# Stepwise editing of a nanobody against ZapA

The target was the cell division protein ZapA from Sphingobacteriales bacterium UPWRP_1.

Target sequence: MPATTGKTELMEHGREKDIKIIIADRTYRIKVLPEDEERVNLAAKIIKHRMREMQDMYGAKDKYDYLAMAALTICVDLLEKQEQIEKDNQETGNKLTQLDEILADFISKQ

Starting nanobody, numbered sequentially along the chain: QVQLQESGGGLVQAGGSLRLSCAASGSISSSWGMGWYRQAPGKQREFVAISILFGENYAGSVKGRFTISRDNAKNTVYLQMNSLEPEDTAVYYCNVKGAGVNYWGQGTQVTVSA

Backbone model:
Amino acid sequence: MPATTGKTELMEHGREKDIKIIIADRTYRIKVLPEDEERVNLAAKIIKHRMREMQDMYGAKDKYDYLAMAALTICVDLLEKQEQIEKDNQETGNKLTQLDEILADFISKQ
Amino acid sequence: QVQLQESGGGLVQAGGSLRLSCAASGSISSSWGMGWYRQAPGKQREFVAISILFGENYAGSVKGRFTISRDNAKNTVYLQMNSLEPEDTAVYYCNVKGAGVNYWGQGTQVTVSA
Repeated sequence: MPATTGKTELMEHGREKDIKIIIADRTYRIKVLPEDEERVNLAAKIIKHRMREMQDMYGAKDKYDYLAMAALTICVDLLEKQEQIEKDNQETGNKLTQLDEILADFISKQ
Repeated sequence: QVQLQESGGGLVQAGGSLRLSCAASGSISSSWGMGWYRQAPGKQREFVAISILFGENYAGSVKGRFTISRDNAKNTVYLQMNSLEPEDTAVYYCNVKGAGVNYWGQGTQVTVSA
């Protein structure tokens, strides 16, 4: 994603809002831009749901353990998705190289 | 989509052993749980055992007699059932779940005769 960076310091002082999120029964206040609020709320919801899944599957642990389990499973899922994206990018690059070779062969034949 | 294929059920005398297998086809995550539930005639489906990234969990009624194991390279979960009792008679269902998904097999019959 190509992006031209501009000056954004003014946005920090005038546009940020405080929101409350709850993770492992603890409330955190964080500052977000309005356009990021939905994403941060969704992230907190994902952590909460993963902790509940770990509790349902594993039983008899405390909140610290369920939070660690949630974090690890989220990171495993992220790494697996990153590996797939890298594989897909490699395949696209290979196809572009094959097209370039076809074009070079065509040009060299009369 | 994920398909689950159970095998290893059958008829056995009390005190005997059986080993169930369940192979998952399709894309599953190593972070998802694979396990077993069972349903006896006229009763509700009940939890038996599950294998997740952090280890295993068992229903109290099967602890010490049943052992779950998992082969992530084959996407397969196993249930070793020892010291079987007539009360273990049920249809055993493979279950794969995590990250908001929940898949079930069609079940395999286990019958333990006195």

All structures and outcomes were computed, and none was measured experimentally.

## 1. S31Q/K97M/G98H

The first step, S31Q/K97M/G98H, lowered predicted affinity relative to its parent, the best design so far, here the starting nanobody. Neither could be placed reliably on the target, so contacts could not explain the effect of these CDR1 and CDR3 edits.

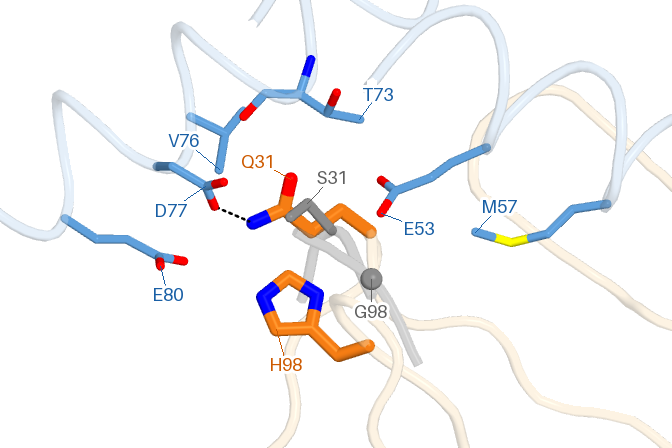
S31Q and G98H with target E53, M57, T73, V76, D77 and E80, showing old side chains in gray, new ones in orange and target residues in blue. These views use one predicted model apiece and draw its polar contacts as dashes; the description keeps to bonds found in a majority of the models.

## 2. I50W

According to the prediction, the I50W variant bound worse than the parent. With a bulky indole in CDR2, the binding mode remained uncertain and offered no structural explanation.

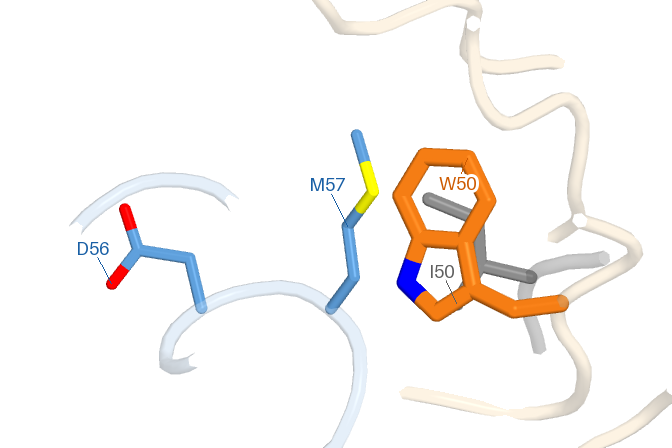
I50W with target D56 and M57.

## 3. L53M/A99N/G100L/V101S

With L53M/A99N/G100L/V101S, the modelled interaction was reinforced, and the variant became the parent. A well-defined complex emerged on the target's helices. In CDR2, binder M53 packed against target L72, T73 and V76. In CDR3, N99 lay against target I46 and hydrogen-bonded to target R50 and D77, L100 rested on target K45 and I46, and S101 grazed target H49.

An amide can both donate and accept hydrogen bonds, which suits neighbors of opposite charge, while methionine and leucine suit nonpolar surfaces. No single edit could be credited.

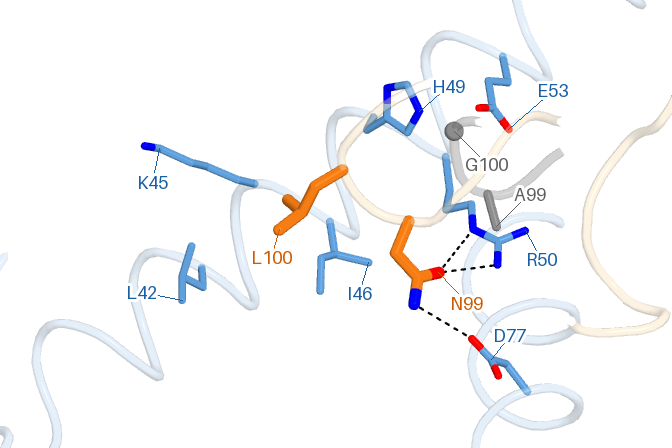
A99N and G100L with target L42, K45, I46, H49, R50, E53 and D77.

## 4. G55Y

For G55Y, the predicted outcome was a loss of affinity. The CDR2 glycine had only brushed target Y58, whereas tyrosine packed against target M57 and Y58. Binder K97 gained a salt bridge to target E53, and S29 traded packing for a hydrogen bond at target D77. However, S31 and W32 lost hydrogen bonds to target R50 and D77, respectively. The ring may have shifted the nanobody at the expense of CDR1.

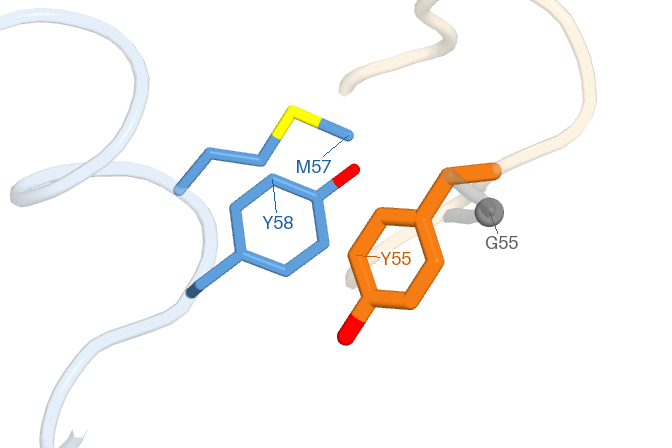
G55Y with target M57 and Y58.

## 5. I50M/I52G/N102D

I50M/I52G/N102D was predicted to make binding far stronger and was carried forward. Binder M50 kept the isoleucine's contact with target M57. I52 had packed against target M54, M57 and Y58, but glycine only skimmed the last two. In CDR3, D102 kept a marginal contact with target H49 and lost one with target E53.

Elsewhere, the backbones of binder I28 and G55 gained hydrogen bonds to target K81 and Y58, and W32 packed against target D77. Binder S31 lost its bond to target R50, and F54 left target T73. Removing a side chain may have let CDR2 settle more favorably, although the edits were not separated here.

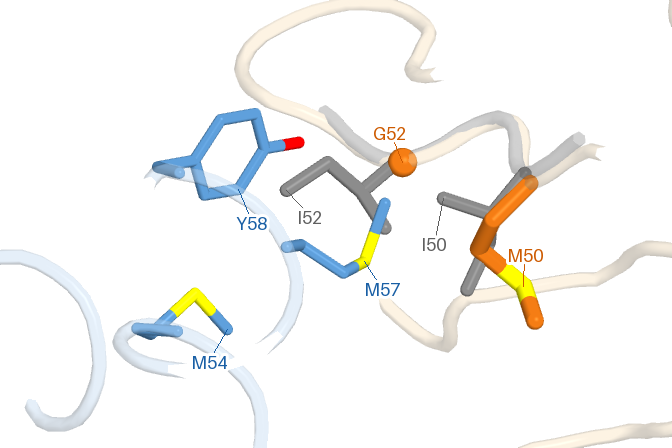
I52G and I50M with target M54, M57 and Y58.

## 6. M53L

Variant M53L had a predicted affinity similar to that of the parent, which was retained. Methionine reached target L72 and V76, leucine reached only L72, and binder F54 lost its backbone hydrogen bond to target Y58. Either nonpolar side chain appeared adequate here.

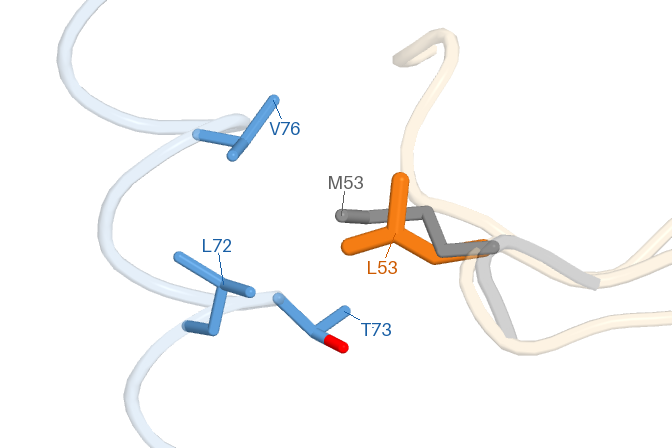
M53L with target L72, T73 and V76.

## 7. F54I

The F54I variant was predicted to bind worse than the parent. The CDR2 phenylalanine had packed against target M54, Y58, M69 and L72, with a backbone hydrogen bond to Y58. Isoleucine kept only the packing on Y58 and M69, and binder I28 and W32 lost contacts with target K81 and D77. New contacts from binder G33, N57 and D102 did not compensate. The smaller, branched side chain probably underfilled this hydrophobic patch.

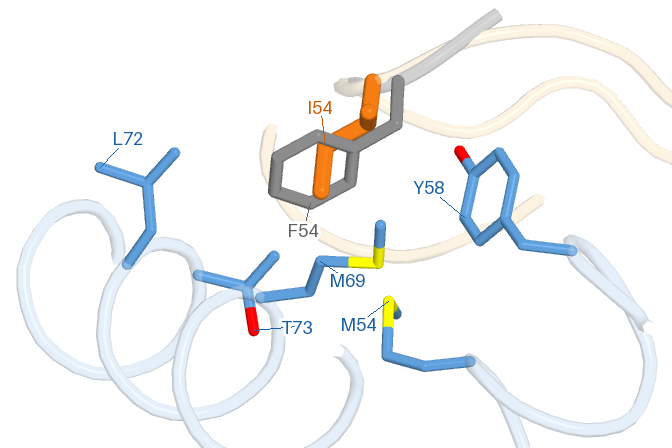
F54I with target M54, Y58, M69, L72 and T73.

## 8. N99E

N99E undermined the modelled interaction. Asparagine's packing on target I46 and its hydrogen bonds to target R50 and D77 disappeared, and the new carboxylate lay near that of D77. Binder W32 also lost packing on target R50 and D77, and I28 lost its bond to target K81. Charge repulsion probably compounded the loss of the amide.

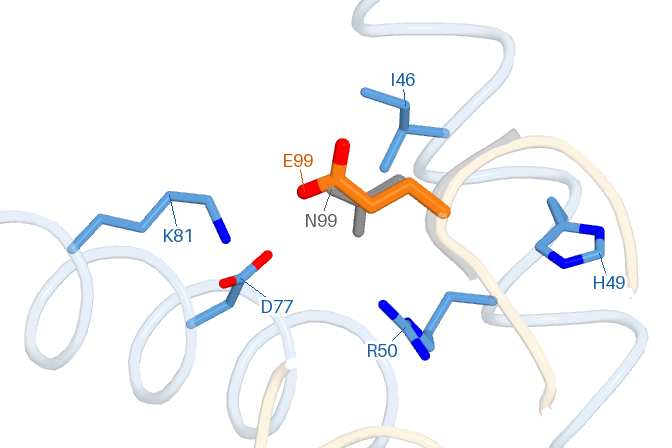
N99E with target I46, H49, R50, D77 and K81.

## 9. S29V/S30A/G98D/L100N

The prediction for S29V/S30A/G98D/L100N was a large loss of affinity, with no reliable binding mode. In the parent, binder S29 and S30 hydrogen-bonded to target E80, the G98 backbone bonded to target H49, and L100 packed against target L42, K45 and I46. The edits removed two hydroxyls, put a charge in place of glycine and made a nonpolar contact residue polar. Any of these could have contributed.

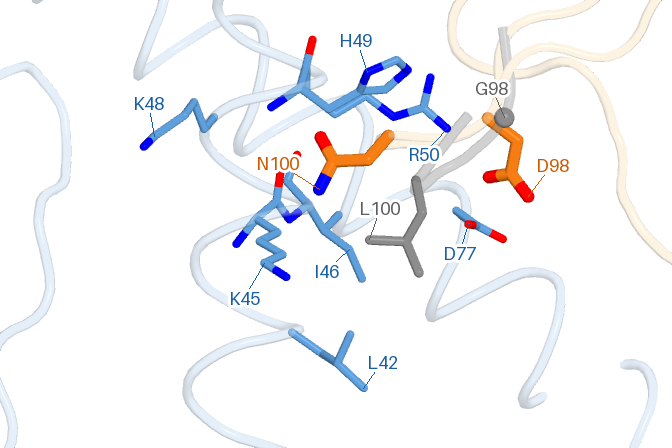
L100N and G98D, laid onto the parent's pose, with target L42, K45, I46, H49, R50 and D77.

## 10. I28V/S29R/S31G/G98S

On this prediction, I28V/S29R/S31G/G98S would make binding far weaker. Binder V28 lacked the isoleucine's backbone bond to target K81. R29 packed against target D77 and K81 and formed a salt bridge with D77, but lost the serine's bond to target E80. G31 gave up contacts with target T73 and V76 for a backbone bond to target R50, and the backbone bond at binder position 98 moved from target H49 to R50.

Binder W32 and N99 also lost packing, and D102 approached the like-charged target E53. The salt bridge apparently could not offset this wider disruption.

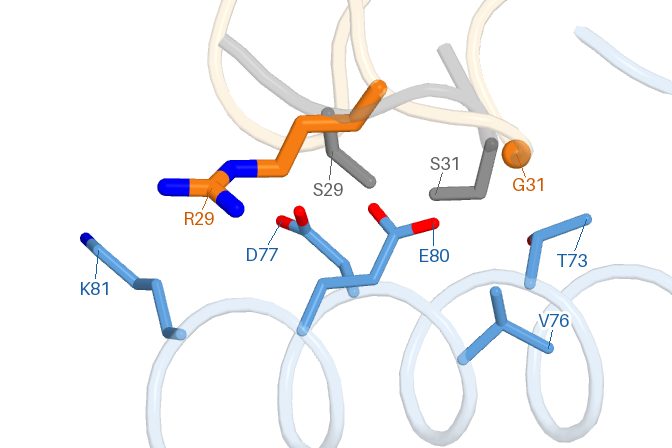
S29R and S31G with target T73, V76, D77, E80 and K81.

## 11. M50I/M53L/N99P/L100F

Variant M50I/M53L/N99P/L100F had lower predicted affinity than the parent. Binder I50 still contacted target M57, while L53 kept target L72 but not V76. P99 made only glancing contacts and lost both hydrogen bonds to target R50 and D77, and F100 kept target L42 and I46 but not K45. Binder D102 again approached target E53. Proline cannot replace an amide's hydrogen bonds, a plausible but unisolated cause.

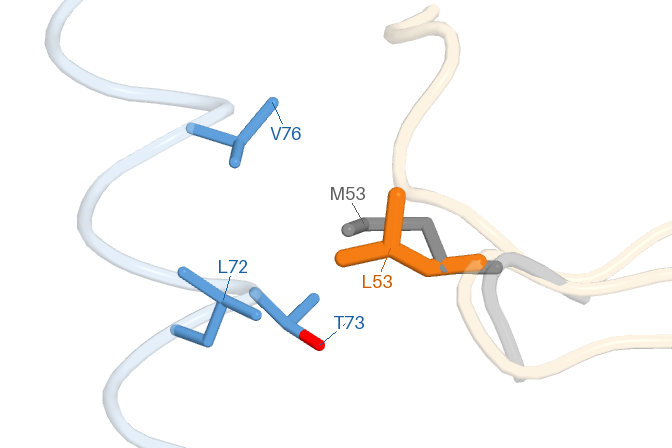
M53L with target L72, T73 and V76.

## 12. M50I

According to the prediction, the M50I variant bound about as well as the parent, which was kept. Both side chains packed against target M57. Binder F47 gained contact with that residue and G52 gained a backbone bond to target Y58, while I28 and F54 lost backbone bonds.

Since M50I and M53L were each neutral alone, the loss in step 11 probably arose in CDR3. Likewise, the gain in step 5 probably came from I52G, N102D or both.

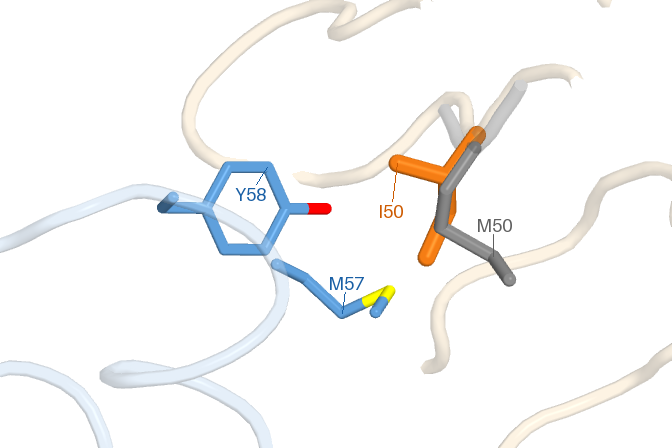
M50I with target M57 and Y58.

## 13. I28L/S31E/D102S

I28L/S31E/D102S severely undermined the modelled interaction and left the nanobody's placement uncertain. In the parent, binder I28 bonded through its backbone to target K81, and D102 grazed target H49. Binder S31 lay against target T73 and V76 and hydrogen-bonded to the T73 backbone. A longer, charged glutamate may fit poorly there, close to target D77, but its effect was not isolated.

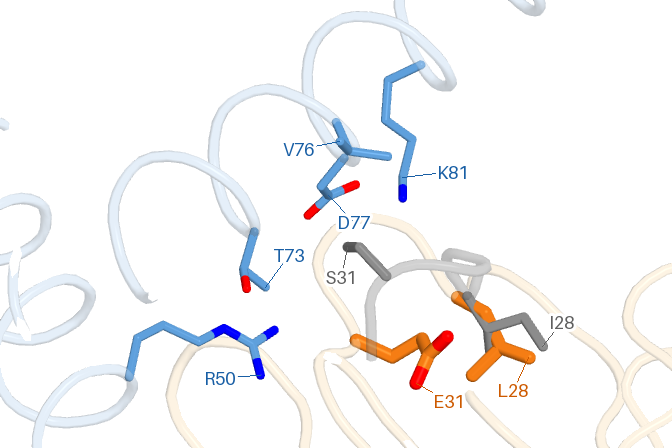
S31E and I28L, laid onto the parent's pose, with target R50, T73, V76, D77 and K81.

## 14. M50Y

For M50Y, the predicted outcome was a gain of affinity, and the variant became the parent. Methionine had contacted only target M57. Tyrosine packed against target E53, M57 and Y58 and hydrogen-bonded to E53. Binder framework residue F47 also reached target M57, while I28 lost its bond to target K81.

A ring bearing a hydroxyl appeared to suit this partly polar surface. Size alone may not suffice, since tryptophan fared worse in step 2, albeit in a different background.

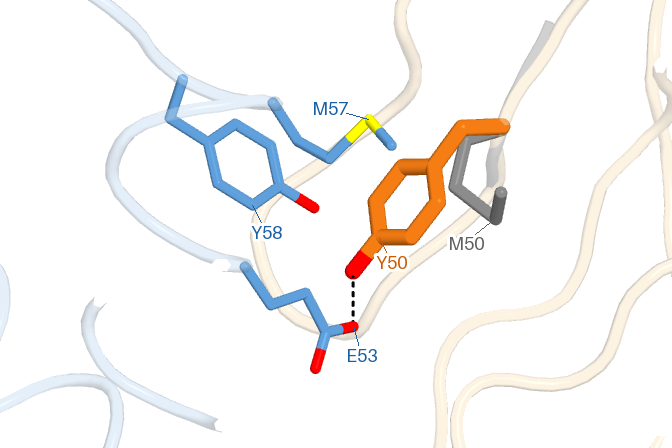
M50Y with target E53, M57 and Y58.

## 15. S29I

S29I was predicted to make binding weaker. Isoleucine kept the packing on target D77 and added target K81, but lost the serine's hydrogen bond to target E80. Binder S31 switched its bond from the target T73 backbone to D77, and W32 lost packing on target R50 and D77. In line with steps 9 and 10, a small hydroxyl side chain seemed to help position CDR1.

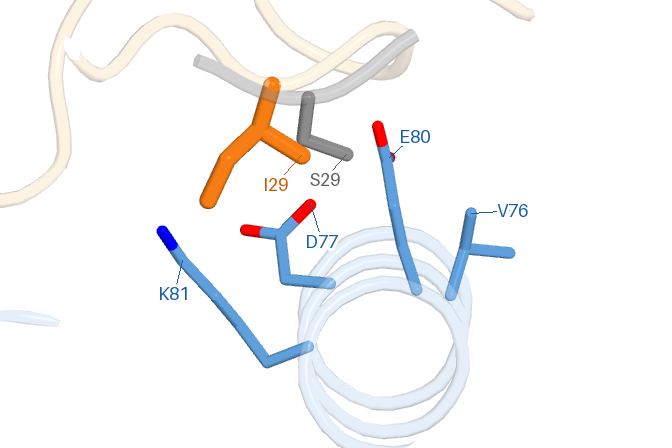
S29I with target V76, D77, E80 and K81.

## 16. F54L/G55F/G98R/N99G

Variant F54L/G55F/G98R/N99G had far lower predicted affinity than the parent and no dependable binding mode. It removed the ring of binder F54 and the amide of N99. It also put large side chains on G55 and G98, whose backbones had bonded to target Y58 and to target H49 and R50, respectively. The result agreed with earlier losses at these positions, but could not be apportioned among them.

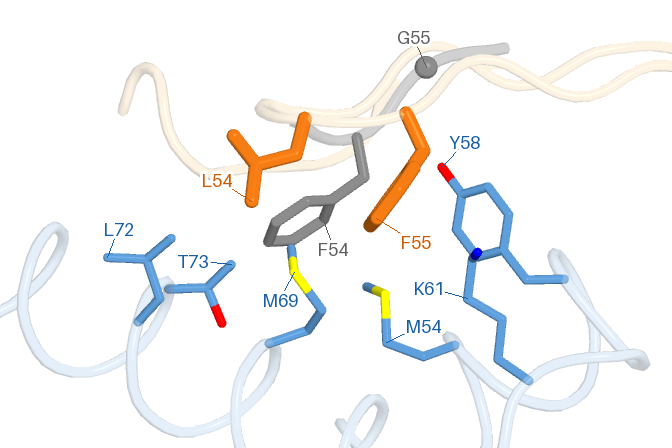
F54L and G55F with target M54, Y58, K61, M69, L72 and T73.

## Best design and target preferences

The best design came from step 14 and carried I50Y/I52G/L53M/A99N/G100L/V101S/N102D. It was predicted to bind far better than the starting nanobody, through a confidently modelled interface.

Final sequence: QVQLQESGGGLVQAGGSLRLSCAASGSISSSWGMGWYRQAPGKQREFVAYSGMFGENYAGSVKGRFTISRDNAKNTVYLQMNSLEPEDTAVYYCNVKGNLSDYWGQGTQVTVSA

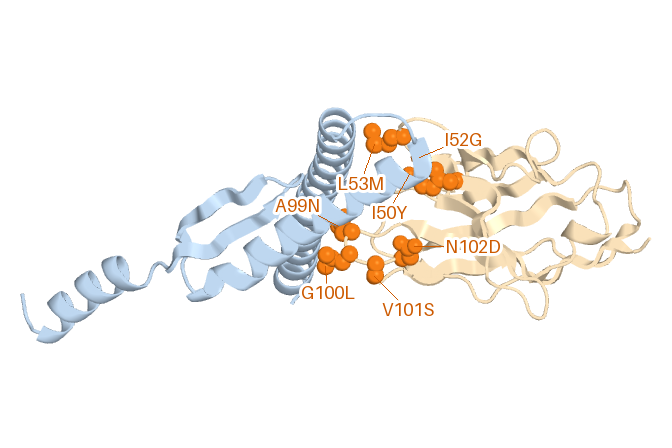
The whole final complex, with the target in pale blue, the binder in pale orange and side chains that differ from the start as orange spheres.

In CDR2, the predictions favored F54 against the hydrophobic patch of target M54, Y58, M69 and L72, and Y50 spanning target E53, M57 and Y58. Methionine or leucine served at binder position 53. Glycine was favored at 55 and, less certainly, at 52.

In CDR1, they favored small hydroxyl side chains, with S29 and S30 bonding to target E80 and S31 to the target T73 backbone. Binder W32, never edited, lay against target R50 and D77. In CDR3, they favored a neutral amide at 99 bridging those two target residues, glycine at 98 and leucine at 100 against target K45 and I46. Support for binder positions 30, 31, 98 and 100 came only from combined edits.

The predictions disfavored an acid at binder position 99, a smaller aliphatic side chain at 54, and bulky replacements for S29 or the glycines at 55 and 98. Added local contacts tended not to help when they came at the cost of CDR1's existing interactions.